The target is the tape measure protein of Acinetobacter, or possibly one domain of it. Its site is mostly helical, with hydrophobic patches set among charged side chains, and the binder is an antibody Fv.

Target sequence: FTHNATRTDQAQSAMDSLSKSMAKGKIDADAWISIVTGADNVIADMAKTTGKSEAEIRKLGAEGKASLSDLIKTLIATRDENEKLANNMENSVADGFT

Starting design: VH: QVQLQQSGAELVRPGTSVKISCKASGYTFTKYVNGWVKQRPGHGLEWIGDIVLGFRMINYNEKFKGKATLTADTSSSTAYMQLSSLTSEDSAVYFCATERFGIIYWGQGTTLTVSS VL: DIQMTQSSSSFSVSLGDRTTITCKASEDIYDYLAWFQQKPGNAPRLLISGASNLQTGVPSRFSGSGSGKDYTLSITSLQTEDVATYYCQQRYIDPYTFGGGTKLEIK

This is the structural model for those sequences.
């Protein structure tokens, strides 16, 4: 499946989906697709965090069963590699503390 | 070596507050999630909450909102849990734990006794 | 909250035997299950994550299995150092609840 979005558009869509998921407390299947499309190595890194295989992580994400908590743990563990998503998540939390 | 050292045992009166510390060494404090677990004899283990320090996120088990307050000090690599309005139900061993990529390290536990 | 039930509070098992410890969730937890070992006076130790992923440094005689709501921890060829209390924990939805524990004793 090819589409015309640029890499910058994919990263922005991932950040928007992460912010919405944090507000909802869960990651639905559409948000999952956007997050993993716009971020590097999220599936492999979540496999490390969860103790699940990459295949299991892909399946759970497609079913809307990926854990938001595990994604957050993964992003702090890999902050240098996922800096844009981590910064977006941090700003959303900071807005809640203002 | 990753190590967590908790503050010592506490004997306190009902209605007071206590602050338990958990000092970390041997790792980058802000890349880990720092959590707290309560263990009472005969009641097993209860997750209290965690703090995601690099993102200023604090998650609480709803049961412990208003009872526990989690904080951390990055300059000293120390996590804290304050327990308020203490009752005998708060008498327990409290563990801190830190987690990254599914690997968990634990403190030695802090025994709290609330006695009238 | 998701309730985690370990139906047996204790087992007596002979050295060298196989034993299993069960854990039941009140709703599907999609293999977001951890097993912990705890000896008296010590903190818990993670044995298994993701229902079946054995942690580094844990002997291969430990294994985890199950899906949906029903999960098991298996110990083959029981050793004296395996005498402990074992807890399951669901890590799917906060609060991340623990089972009540199963104490393993030697006959």
């Amino acid at each position: 499946f090819t589409h015309n979005a640029t890499r910058t558009d994919q990263a922005q869509s991932a950040m928007d989906s992460l912010s919405k998921s944090m507000a909802k407390g869960k990651i639905d299947a559409d948000a999952w697709i956007s997050i993993v499309t716009g971020a590097d190595n999220v599936i492999a890194d979540m496999a490390k965090t969860t103790g699940k295989s990459e295949a299991e992580i892909r399946k759970l994400g497609a079913e809307g069963k990926a854990s938001l908590s595990d994604l957050i743990k993964t992003l702090i563990a890999t902050r240098d590699e996922n800096e844009k998503l981590a910064n977006n998540m941090e700003n959303s939390v900071a807005d809640g503390f203002t | 070596q990753v190590q967590l050292q908790q503050s010592g045992a506490e004997l306190v009166r009902p209605g007071t507050s206590v602050k338990i510390s958990c000092k970390a060494s041997g790792y980058t404090f802000t890349k880990y999630v720092n959590g707290w677990v309560k263990q009472r004899p005969g009641h097993g283990l209860e997750w209290i909450g965690d703090i995601v320090l690099g993102f200023r996120m604090i998650n609480y088990n709803e049961k412990f909102k208003g009872k526990a307050t989690l904080t951390a000090d990055t300059s000293s690599s120390t996590a804290y849990m304050q327990l308020s309005s203490l009752t005998s139900e708060d008498s327990a061993v409290y563990f801190c734990a830190t987690e990254r990529f599914g690997i968990i390290y634990w403190g030695q536990g802090t025994t709290l006794t609330v006695s009238s | 909250d998701i309730q985690m039930t370990q139906s047996s509070s204790s087992f007596s098992v002979s050295l060298g035997d196989r034993t299993t410890i069960t854990c039941k969730a009140s709703e599907d937890i999609y293999d977001y299950l951890a097993w912990f070992q705890q000896k008296p006076g010590n903190a818990p130790r993670l044995l298994i994550s993701g229902a079946s992923n054995l942690q580094t440094g844990v002997p291969s005689r430990f294994s985890g299995s199950g899906s949906g709501k029903d999960y098991t921890l298996s110990i083959t060829s029981l050793q004296t150092e395996d005498v402990a209390t074992y807890y399951c924990q669901q890590r799917y939805i906060d609060p991340y609840t623990f089972g009540g524990g199963t104490k393993l004793e030697i006959k």

Numbering runs sequentially along each chain. H: and L: mark the binder's heavy and light chains, and target residues have no prefix. Nothing here is measured in the laboratory: structures and binding effects are all computed predictions.

## Variant 1

What happens if the starting design takes H:Y32A + H:G54R + L:D31E? The calculation strongly disfavors it. Originally, H:Y32 grazes I76, H:G54 grazes R79 and E90, and L:D31 sits near the similarly negative E56. Glutamate keeps that charge, but the variant has no reliable pose, so contacts cannot explain the result.

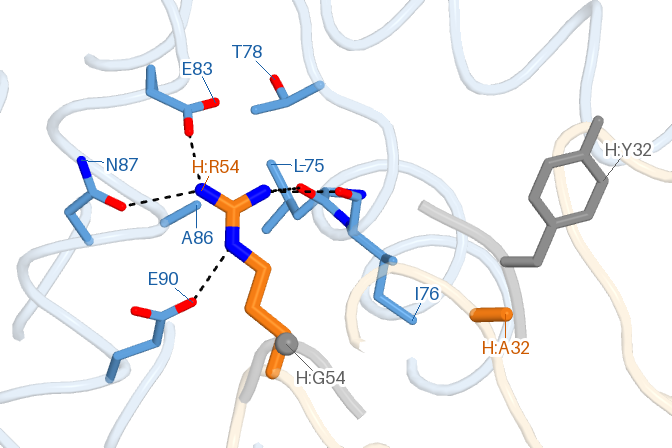
H:G54R and H:Y32A with I76, A86 and E90, showing old side chains in gray, new ones in orange and target residues in blue. In every panel, a dashed line is a polar contact in that particular model; the discussion ignores those that don't recur across predictions.

## Variant 2

How does CDR-L1 respond to L:Y30G + L:Y32N? This variant is inferior to the start by the score. Both tyrosines lie against L60, whereas glycine only brushes E56, and asparagine touches K52 and hydrogen-bonds to E56. The pose shifts and some heavy-chain contacts disappear, suggesting that one or both rings help seat the binder.

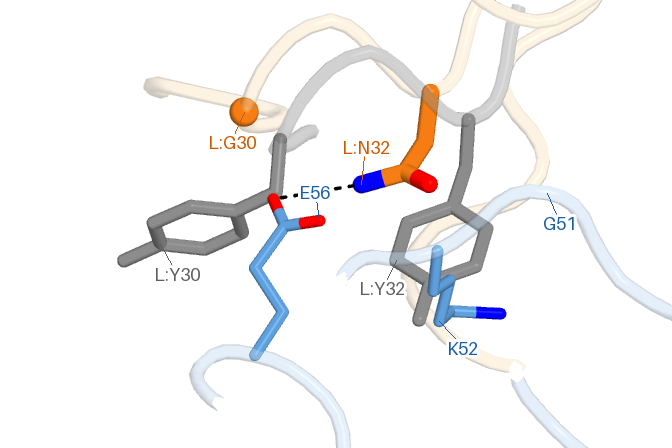
L:Y32N and L:Y30G with G51, K52 and E56, the old binder overlaid on the new pose.

## Variant 3

What about L:D31N + L:Y96F? The pair is predicted to be beneficial and becomes the running best. In CDR-L1, asparagine keeps the backbone hydrogen bond to K52 while removing a negative charge near E56. In CDR-L3, phenylalanine trades a hydrogen bond to S69 for packing against it. Reduced repulsion is a plausible reason, though neither edit is tested alone.

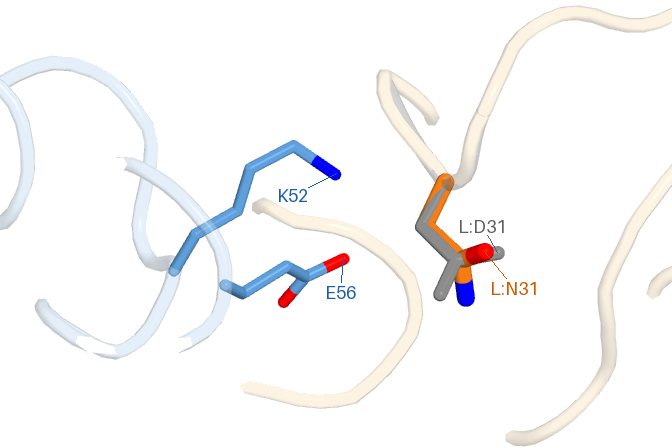
L:D31N with K52 and E56.

## Variant 4

Where does adding H:Y32G + H:V33Q + L:Y32W lead? The calculation favors it, and all three edits carry forward. In CDR-H1, the contacts with I76 and K73 persist. In CDR-L1, tryptophan gives up a hydrogen bond to the S67 backbone but keeps the packing against K52, L60 and S67, extending it to M46, T50, A66 and D70. Its larger ring may fill this patch better, although the gain belongs to the whole set.

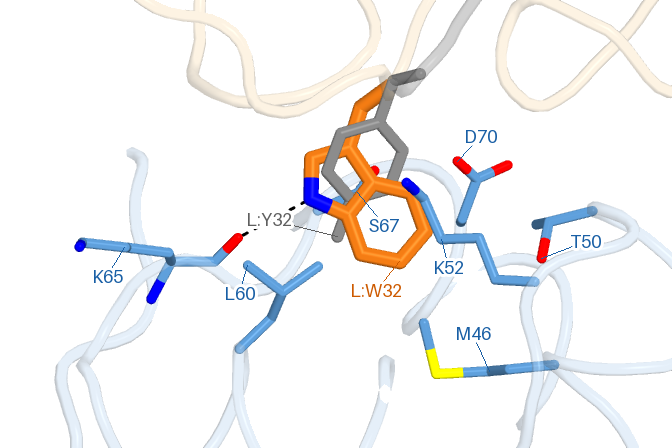
L:Y32W with M46, T50, K52, L60 and D70.

## Variant 5

What does H:G54K + L:F96S do? It is predicted to be roughly neutral, and the running best stands. Lysine in CDR-H2 exchanges glycine's backbone hydrogen bond to R79 for bonds to the L75 and I76 backbones. Serine loses the ring's packing on L68 and S69, and the salt bridge from H:K31 to D80 also goes. Gains and losses may cancel.

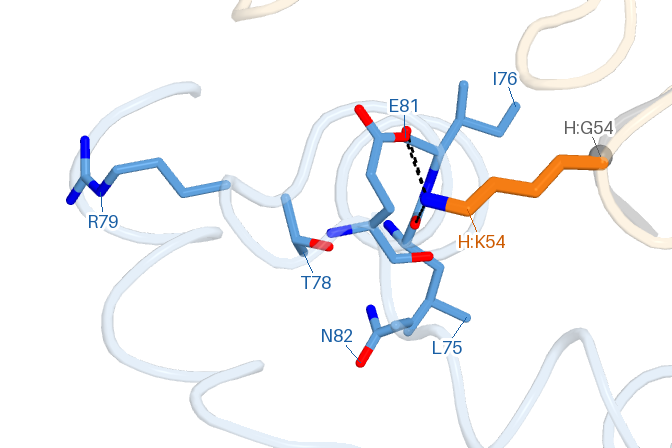
H:G54K with L75, I76 and R79.

## Variant 6

How does H:D50Y + L:Y92H fare? By the score, it is far inferior to the running best. The new CDR-H2 tyrosine reaches M22 and I72, and histidine in CDR-L3 retains contact with K65 and L68. However, H:Q33 leaves K73, H:V52 leaves I72 and H:F55 leaves I76. The added ring may gain its contacts by displacing its neighbors.

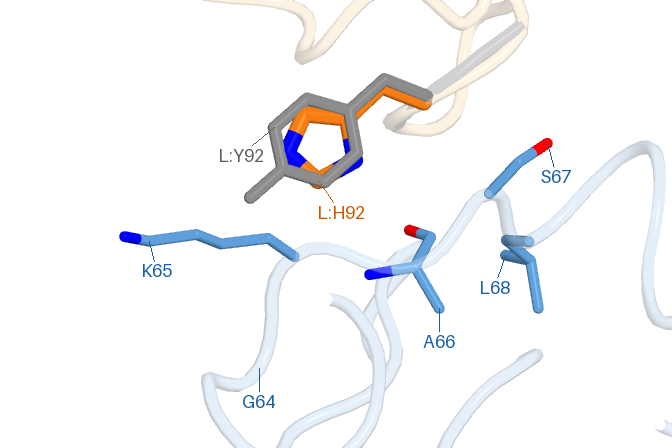
L:Y92H with K65, A66 and L68.

## Variant 7

And H:G54Q + H:R56E, both in CDR-H2? They are predicted to be strongly deleterious. In the running best, H:G54 bonds to R79 through its backbone, and H:R56 skims V93 and F97. The variant cannot be placed with confidence. The charge reversal is a suspect, since lysine at H:54 is tolerated in variant 5, but this remains a guess.

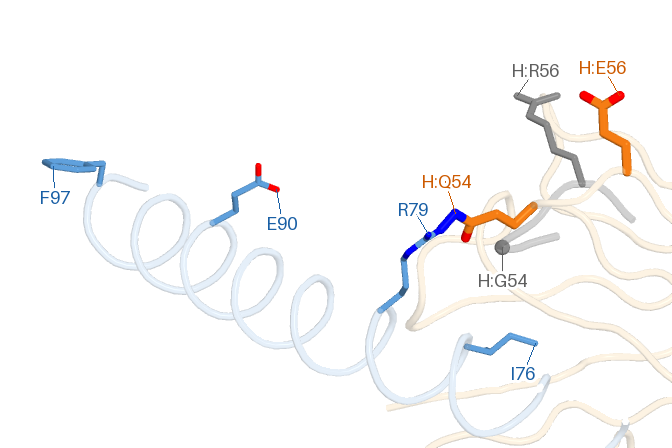
H:G54Q and H:R56E with I76, R79, E90 and F97.

## Variant 8

What follows from H:I51G + L:S49E? The pair is heavily disfavored by the calculation. H:I51 in CDR-H2 has no consistent target contact, while framework residue L:S49 hydrogen-bonds to the T49 backbone. Glycine might loosen the loop, or glutamate might fit poorly in serine's place, but no dependable pose emerges to support either idea.

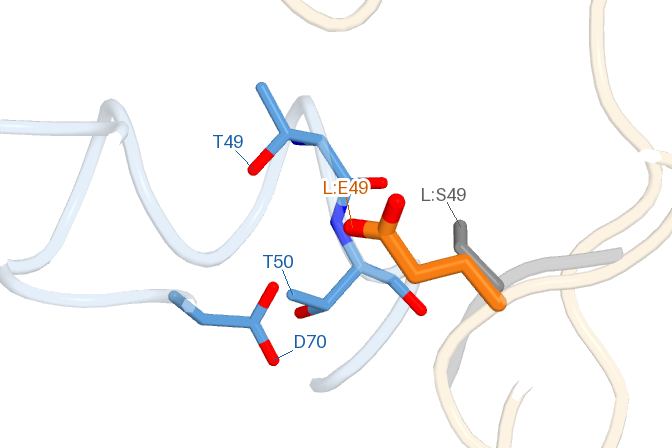
L:S49E with T49, T50 and D70, the variant overlaid on the earlier pose.

## Variant 9

What should we expect of H:F55Y + H:E99S? The predicted effect is severely deleterious. H:F55 occupies a hydrophobic patch including L18, L75, I76 and M89, and H:E99 in CDR-H3 forms a salt bridge with K73. Burying a hydroxyl and removing a charge partner could each be costly, though the variant's placement is too uncertain to tell.

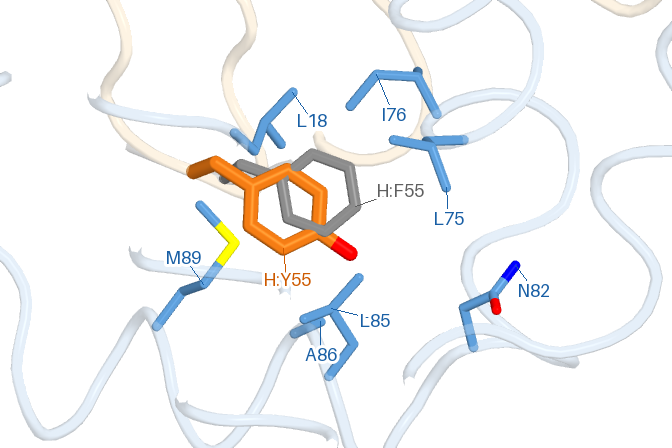
H:F55Y with L18, L75, I76 and M89, the variant overlaid on the earlier pose.

## Variant 10

How do two tyrosines, H:F101Y + L:W32Y, compare with the running best? They are far inferior by the score and yield no trustworthy pose. H:F101 in CDR-H3 normally rests on A77, and L:W32 covers the patch around M46 and L60. Tyrosine at L:32 supports a pose in the starting design, so that reversal may not be the whole explanation.

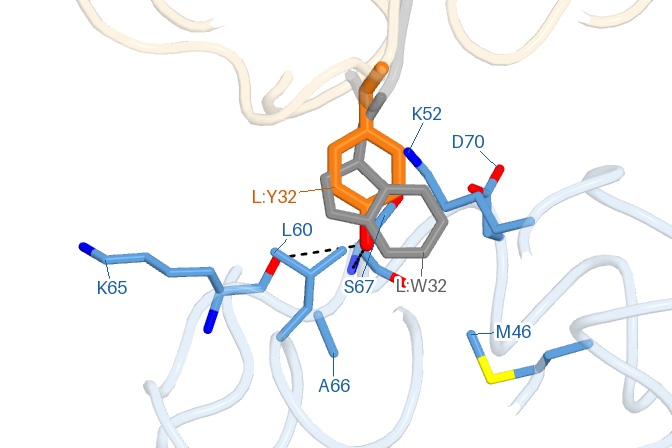
L:W32Y with M46, K52, L60 and D70.

## Variant 11

What of two tryptophans, H:Q33W + H:N59W? The calculation disfavors them. H:W33 keeps K73 and adds I76, while H:W59 keeps M22 and adds L68 and I72. Meanwhile, H:V52 loses I72, and L:R91 loses its backbone hydrogen bond with S69. The extra packing apparently fails to repay what it disturbs.

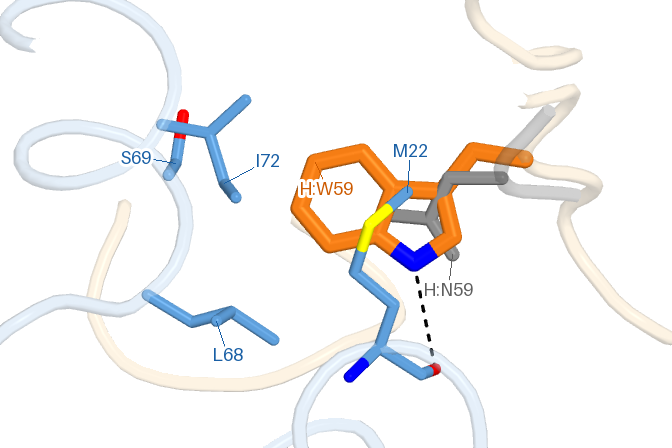
H:N59W with M22, L68, S69 and I72.

## Variant 12

What happens when H:D50S + L:R91T removes two charges? The change is predicted to be strongly deleterious. H:D50 only grazes K73, and serine makes no lasting contact. Threonine in CDR-L3 keeps the backbone bond to S67 but loses arginine's salt bridge with D70 and its contacts with S69. That seems the likelier cost, even though a positive charge near K73 is also removed.

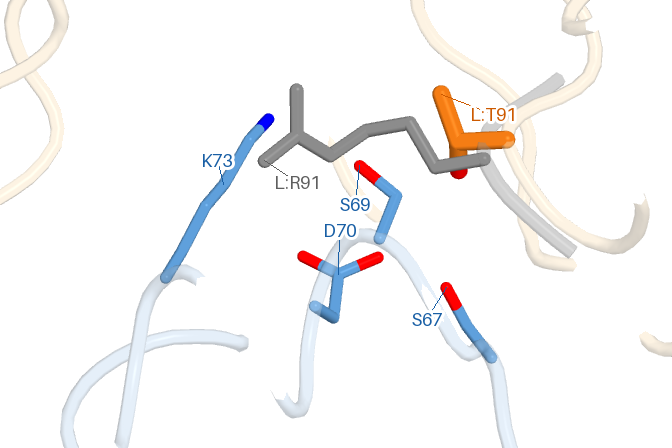
L:R91T with S67, S69, D70 and K73.

## Variant 13

How does H:I51K + L:Y92I + L:I93L perform? It is sharply disfavored by the calculation. Before the edits, L:Y92 lies against K65 and A66 and shares a backbone hydrogen bond with L68, L:I93 touches K26, and H:I51 has no stable target partner. Without a credible pose for the variant, the cause stays open.

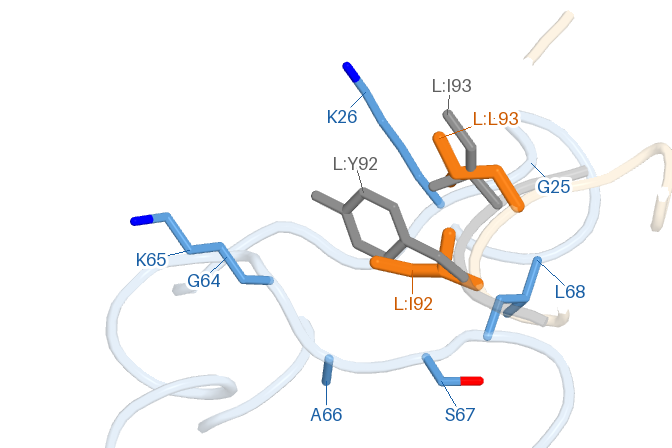
L:Y92I and L:I93L with K26, K65, A66 and L68, the variant overlaid on the earlier pose.

## Variant 14

What comes of H:V52Y + H:R100N? This variant is superior by the score and becomes the running best. Tyrosine in CDR-H2 preserves valine's packing on I72 and I76 and also reaches M22 and K73. In CDR-H3, an arginine with no persistent contact gives way to an asparagine that brushes A77. The ring's wider coverage is the more visible explanation, but either edit may contribute.

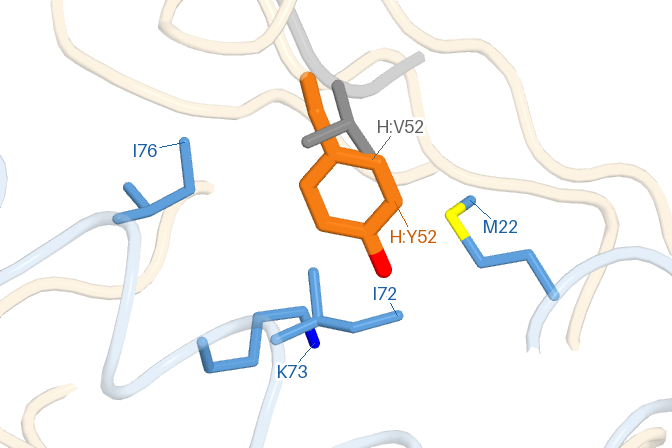
H:V52Y with M22, I72, K73 and I76.

## Variant 15

How does CDR-H2 take H:D50L + H:Y52I + H:L53I? The calculation strongly disfavors the set. H:L50 gains I72, but H:I52 lacks tyrosine's contact with K73, and H:I53 loses leucine's contact with F97. H:F55 also comes away from L75 and I76. Side-chain shape seems to matter here beyond hydrophobicity alone.

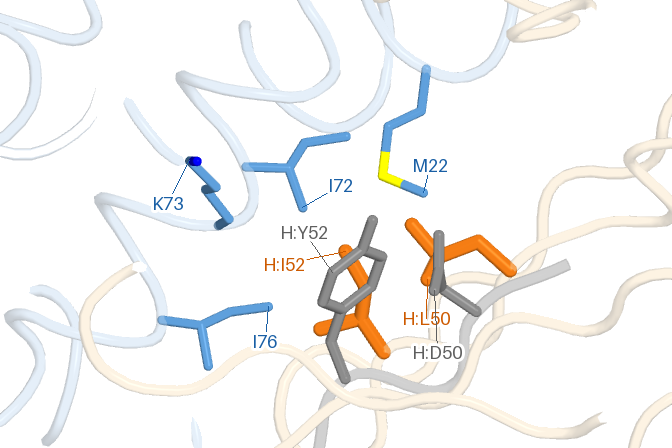
H:Y52I and H:D50L with M22, I72, K73 and I76.

## What the target asks of a binder

Variant 14 is the overall best, far superior to the start by the score and with a confidently predicted interface. It carries H:Y32G + H:V33Q + H:V52Y + H:R100N + L:D31N + L:Y32W + L:Y96F.

Final design: VH: QVQLQQSGAELVRPGTSVKISCKASGYTFTKGQNGWVKQRPGHGLEWIGDIYLGFRMINYNEKFKGKATLTADTSSSTAYMQLSSLTSEDSAVYFCATENFGIIYWGQGTTLTVSS VL: DIQMTQSSSSFSVSLGDRTTITCKASEDIYNWLAWFQQKPGNAPRLLISGASNLQTGVPSRFSGSGSGKDYTLSITSLQTEDVATYYCQQRYIDPFTFGGGTKLEIK

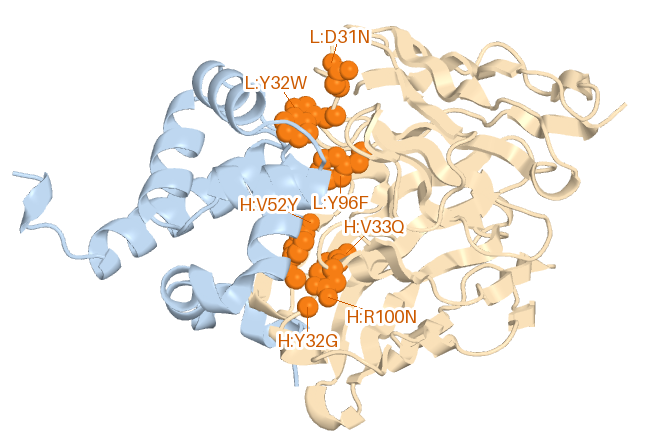
The final complex, with the target in pale blue, the binder in pale orange and side chains that differ from the start as orange spheres.

The predictions favor aromatic side chains on the hydrophobic patches: L:W32 against M46 and L60, H:Y52 across M22, I72 and I76, and H:F55 among L18, L75 and M89. L:Y30, L:Y92 and L:F96 extend that packing. They also favor keeping matched charges, H:E99 with K73 and L:R91 with D70, and a neutral residue at L:31 near E56.

They disfavor combinations that strip the CDR-L1 rings, break those salt bridges or add bulk at H:33, H:50 or H:59 at the expense of neighboring contacts. Because every variant combines edits, each preference for a single position remains an inference.